# Reviewing nanobody mutations against a DUF2630 family protein

The target was a DUF2630 family protein from the Terrabacteria group.

Target sequence: MTETTTLEKIRKLAERRQALWSKAPALTIAERADIVRLTTELEGLWEQHRTELARSQASRRGTRTGPPPSRGRSAA

Starting nanobody, numbered sequentially along the chain: QVQLVESGGGLVQAGGSLRLSCAASGFTSPIVIMAWYRQAPGKEREWVAAIDAADDETKYADSVKGRFTISRDNAKNTVYLQMNSLKPEDTAVYYCYVISDRSYWGQGTQVTVSA

Modelled complex:
Amino acid sequence: MTETTTLEKIRKLAERRQALWSKAPALTIAERADIVRLTTELEGLWEQHRTELARSQASRRGTRTGPPPSRGRSAA
Amino acid sequence: QVQLVESGGGLVQAGGSLRLSCAASGFTSPIVIMAWYRQAPGKEREWVAAIDAADDETKYADSVKGRFTISRDNAKNTVYLQMNSLKPEDTAVYYCYVISDRSYWGQGTQVTVSA
Repeated sequence: MTETTTLEKIRKLAERRQALWSKAPALTIAERADIVRLTTELEGLWEQHRTELARSQASRRGTRTGPPPSRGRSAA
Repeated sequence: QVQLVESGGGLVQAGGSLRLSCAASGFTSPIVIMAWYRQAPGKEREWVAAIDAADDETKYADSVKGRFTISRDNAKNTVYLQMNSLKPEDTAVYYCYVISDRSYWGQGTQVTVSA
């Protein structure tokens, strides 16, 4: 289990998108398709991250006899 | 259907200012990049300025830096080009350019700067 899978994926895709922006608007057809796809993927990953935070908070409420939040959810 | 409608072009004396607008409508996919190009008579179309729709980061061709400003109104899907300190060499047809699901070009608006 990776600690920050969704956030790490966001970071990697955002770096790739920024690299394409640095070449924009003089992009090849393939590069235009890539920046469009990355934009959509990043929107989806941020939504996924928001959902994971909500589920993590609900899980903590259900097991609230435990210690304070730990590394498993800190990357959120 | 996708439409790009440019406006704001015209005749102005050197040293003057103009503000171009490009209203984007009919897009069902997110707009990713908006830009301005221009084409002077007998010359190839050249890039002028671009704005990243994700965070409004901007960049400019060297020939217009410090004189032109690209901006947008997110609520209206409209991109602007504020052109100050205009020179006769800025005379061209100015084209709106948008990257979304694919690339789109406007019809162009004429800017003429008289000496």

All structures and effects on binding described here were computed, and none has been checked by experiment.

## K59I

K59I, in CDR2, was predicted to bind far more weakly than the starting design, which served as the first template. The binder's K59 had hydrogen-bonded to the backbone of target W21, S22 and A24 while lying against W21 and A24. Isoleucine is shorter and has no side-chain donor, so it could not have kept those bonds. The variant had no reliable docked arrangement and was dropped.

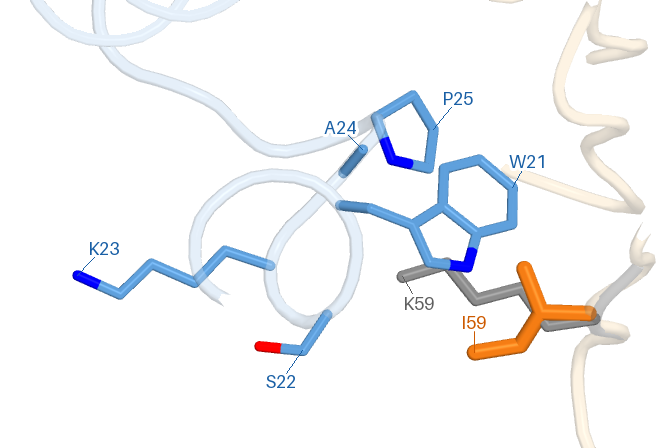
K59I laid onto the template's pose near target W21, S22, K23, A24 and P25, with the old side chain gray, the new one orange and the target's residues blue. Throughout, dashed lines are the polar contacts of just the one model drawn; the text counts only contacts that most of the models share.

## D52N

D52N also ranked far worse than the template. In CDR2, the binder's D52 had formed a salt bridge with target R17 and rested against target W21. Asparagine has nearly the same shape without the negative charge. The variant could not be placed on the target with confidence, which suggested that the charge mattered.

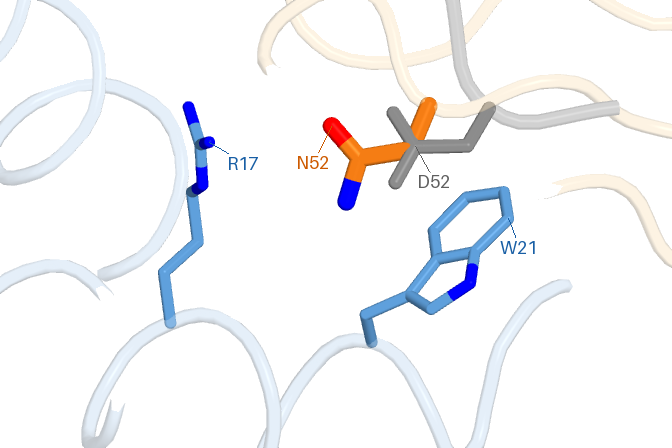
D52N beside target R17 and W21.

## D52M

D52M was expected to hurt binding severely. Methionine might in principle have covered the ring of target W21, but it offered no charge to pair with target R17. No dependable binding mode emerged, and the template kept its aspartate.

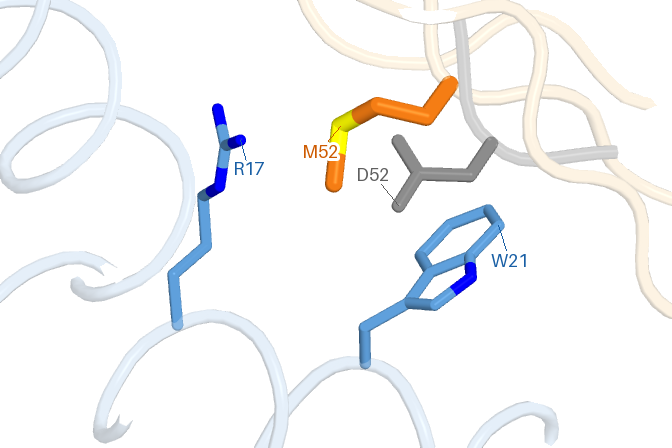
D52M with target R17 and W21.

## K59W

With K59W, predicted binding was much weaker, and the variant's position on the target was uncertain. Tryptophan has a donor in its rigid ring, but it probably could not reach the backbone of target W21, S22 and A24 as the flexible lysine had. The mutation was set aside.

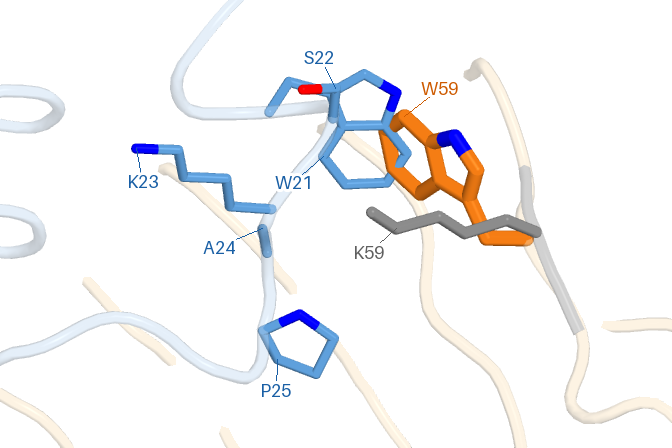
K59W superimposed on the template's pose, alongside target W21 through P25.

## V32A

V32A, in CDR1, ranked about level with the template. The binder's V32 had sat against I35, V36 and T39 on a target helix. Alanine gave up those contacts, but its backbone hydrogen-bonded to target R17, and the neighboring binder residue I33 picked up a contact with target I35. These gains may have offset the lost nonpolar surface. With no net advantage, valine stayed.

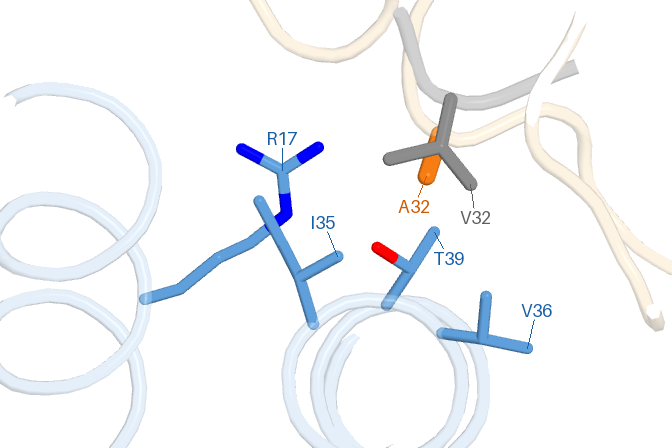
V32A among target R17, I35, V36 and T39.

## Y97L

Y97L, at the base of CDR3, was predicted to bind much more weakly. The binder's Y97 had lain against target P25, which binder A35, Y37 and W47 also touched. Aromatic rings make good partners for proline, and leucine may have lacked the necessary reach or flat face. Because the variant had no trustworthy pose, that explanation remained tentative. Tyrosine was retained.

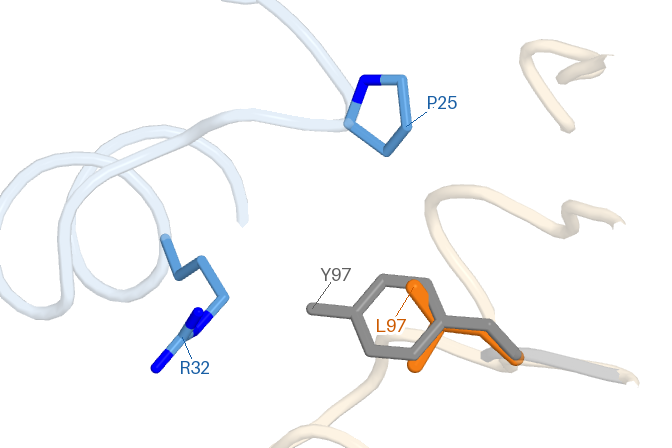
Y97L laid onto the template's pose, with target P25 and R32.

## K59E

K59E ranked far below the template and yielded no convincing docked structure. Glutamate reversed the charge and put hydrogen-bond acceptors where lysine had offered a donor, a poor match for the target's backbone carbonyls. Branched, aromatic and acidic replacements had now all fared badly, consistent with a need for lysine's long reach and positive tip near target W21, S22 and A24.

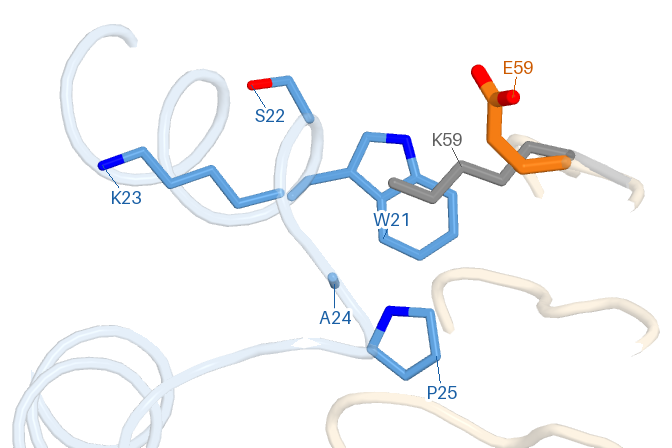
K59E overlaid on the template's pose, next to target W21, S22, K23, A24 and P25.

## I33V

I33V, in CDR1, was expected to hurt binding greatly, although it removed only one carbon. The binder's isoleucine had touched target W21, and valine still did, so the contacts did not explain the size of the loss. A looser fit beside the tryptophan was one possibility. The template kept I33.

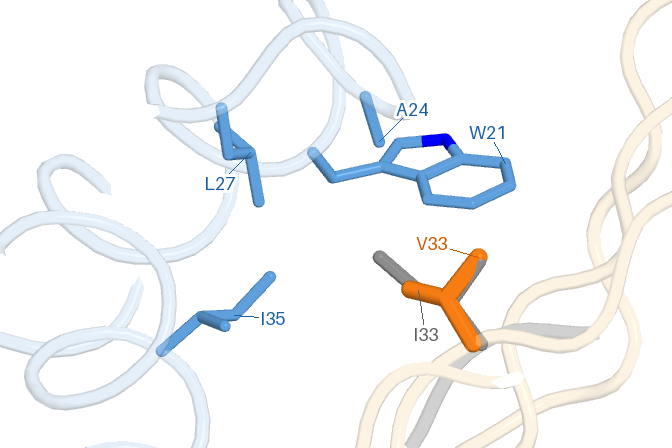
I33V near target W21, A24, L27 and I35.

## D52S

D52S was predicted to bind far more weakly, with no well-defined placement on the target. Serine can form hydrogen bonds, but it is short and neutral and could not reproduce the salt bridge to target R17. It shared that lack of charge with asparagine and methionine, making the lost ion pair the simplest explanation for all three results. D52 stayed.

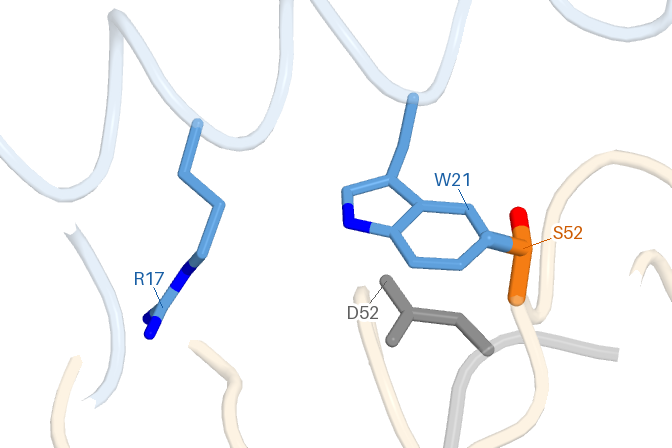
D52S in the neighborhood of target R17 and W21.

## P30I

P30I, in CDR1, was predicted to bind more tightly than the template. The binder's proline had only grazed target E43, whereas isoleucine settled against both T39 and E43. Its branched hydrocarbon probably suited the threonine methyl group and the nonpolar stem of the glutamate, extending the contact along the helix already touched by binder V32. Removing proline may also have relaxed the loop. This variant became the template.

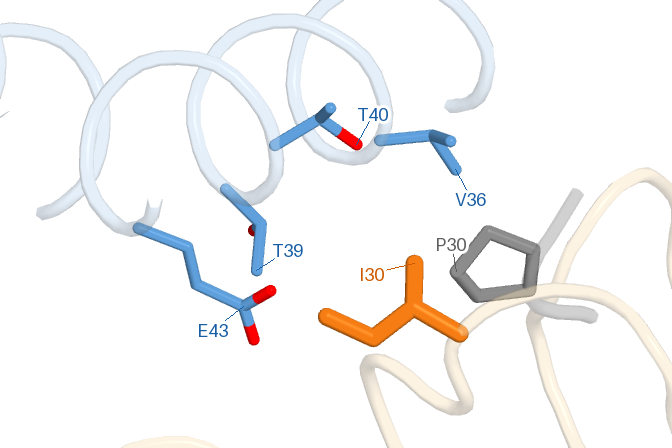
P30I beside target V36, T39, T40 and E43.

## S100Q

S100Q, in CDR3, ranked far worse than the new template. The binder's serine had made only marginal contact with target V36, and the same was true of glutamine. The contacts therefore left the result unexplained, though the larger side chain might have disturbed the short loop. Serine was kept.

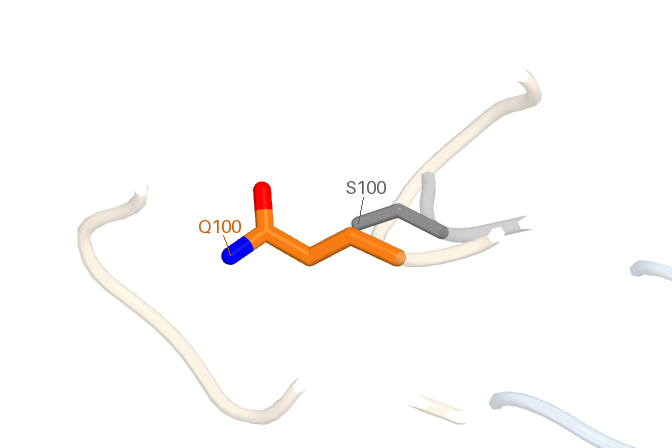
S100Q, with no target residue close enough to be drawn.

## I99L

I99L, also in CDR3, was expected to help binding. The binder's I99 had leaned on target R32; leucine held that contact and reached target V36 as well. Leucine branches farther from the backbone than isoleucine, which may have let it span the arginine's hydrocarbon stem and the valine one helical turn away.

Elsewhere, binder I30 lost its contact with target E43, and binder Y37 lost its contact with target P25, suggesting a small shift of the interface. The mutation was carried forward, making P30I/I99L the template.

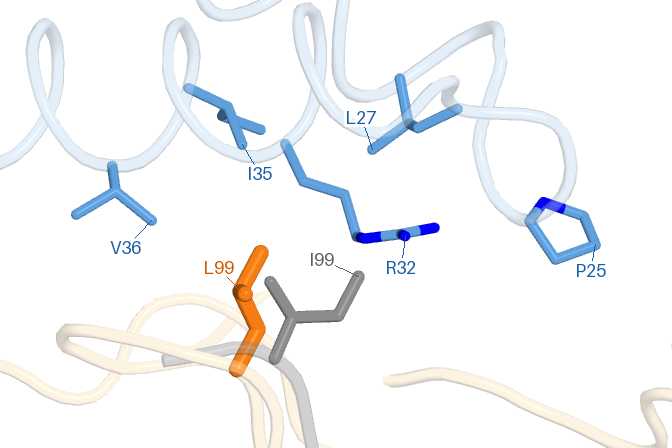
I99L with target P25, L27, R32, I35 and V36.

## D52N revisited

On the updated template, D52N was again predicted to bind far more weakly. This time the modelled complex showed what had changed: binder N52 still rested against target W21, but the salt bridge to target R17 was gone. That strengthened the inference that shape alone was insufficient here, even with I30 and L99 in the binder. Aspartate remained.

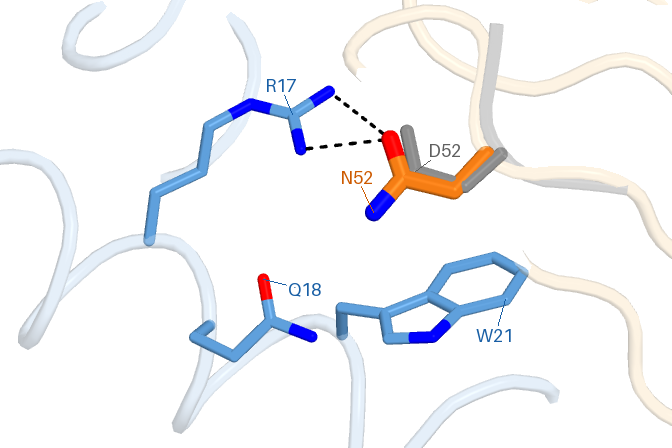
D52N near target R17, Q18 and W21.

## A54E

A54E, in CDR2, left predicted binding essentially unchanged. The binder's alanine had just brushed target R17, while glutamate lay along it and formed a salt bridge. Binder D52 already paired with that arginine, so a further acid may have added too little to repay the cost of ordering a flexible side chain and displacing its water. The mutation was not adopted.

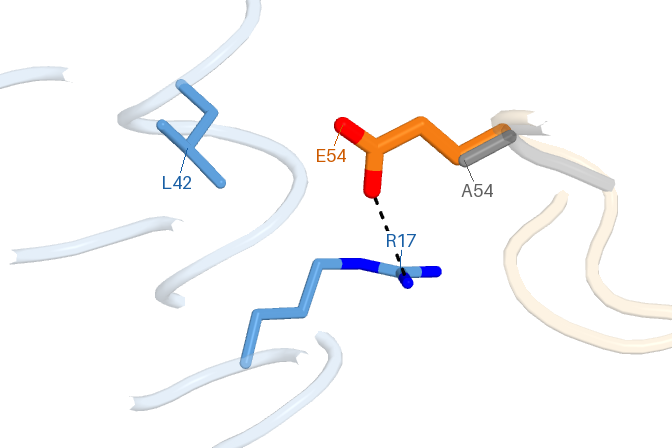
A54E alongside target R17 and L42.

## L99K

L99K ranked much worse than the template. The binder's leucine had touched both R32 and V36 on the target, but lysine kept only V36. Binder I30 regained its contact with target E43, which evidently did not compensate. Repulsion between lysine and the positive R32 was a plausible cause, since both nonpolar residues tried at this position had maintained contact with the arginine. Leucine stayed.

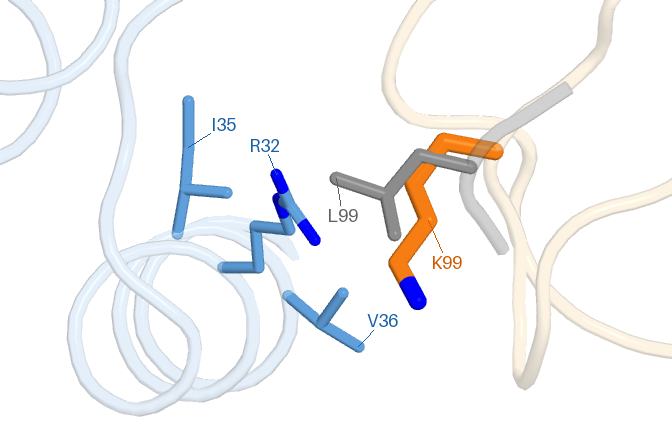
L99K next to target R32, I35 and V36.

## D101K

D101K, in CDR3, was expected neither to help nor to hurt appreciably. Both aspartate and lysine only skimmed target V36. Tolerance of a charge reversal suggested that this binder side chain faced mostly solvent. The template was left as it was.

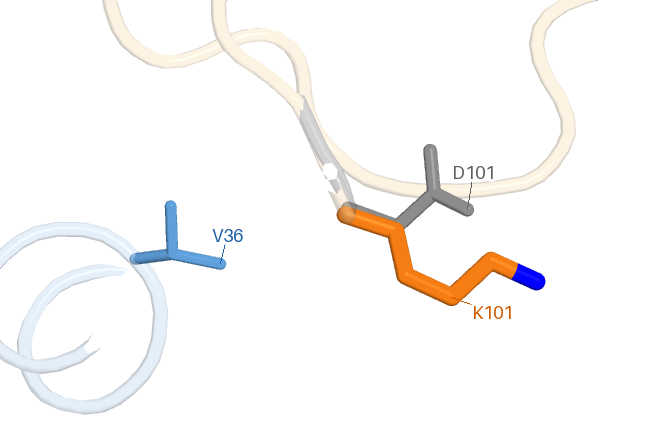
D101K with target V36.

## The resulting design

The best design overall was P30I/I99L. It ranked far better than the starting nanobody, and its interface was predicted with confidence.

Final sequence: QVQLVESGGGLVQAGGSLRLSCAASGFTSIIVIMAWYRQAPGKEREWVAAIDAADDETKYADSVKGRFTISRDNAKNTVYLQMNSLKPEDTAVYYCYVLSDRSYWGQGTQVTVSA

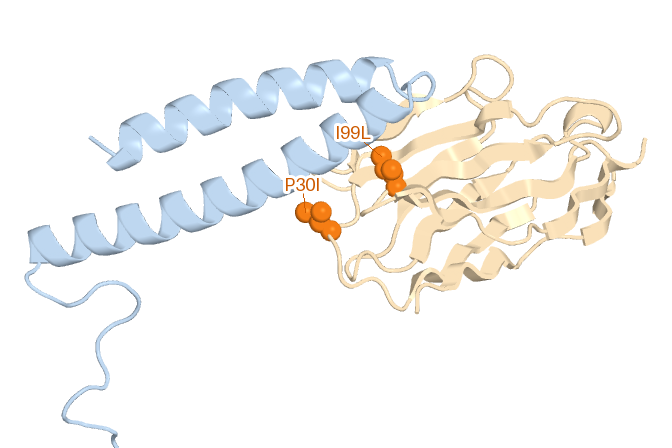
The whole final complex, with the target pale blue, the binder pale orange and the side chains changed by P30I/I99L as orange spheres.

## What the predictions favored on this target

The modelled interface centered on target W21, which was surrounded by binder I33, A50, D52, E57 and K59. The predictions favored an acidic side chain at binder position 52 to pair with target R17, and lysine at position 59 to donate hydrogen bonds to the backbone of target W21, S22 and A24. They also preferred isoleucine to valine at position 33. Binder E57 hydrogen-bonded to target Q18 and W21, and binder W47 met target P25, but neither was varied. Tyrosine was preferred to leucine at binder position 97, although it was not among the final design's main contacts.

Both predicted gains came from nonpolar side chains along the target helix bearing R32, I35, V36 and T39. There the models favored binder I30 against T39 and binder L99 against R32 and V36, with binder V32 covering I35, V36 and T39 but tolerating a change to alanine.

The predictions argued against neutralizing binder D52, replacing K59, shortening I33, putting glutamine at position 100 or placing a positive charge at position 99 beside target R32. An extra salt bridge from binder position 54 and a charge reversal at 101 brought no expected benefit. Overall, they favored preserving the polar contacts around target R17 and W21 while refining the hydrophobic fit along the neighboring helix.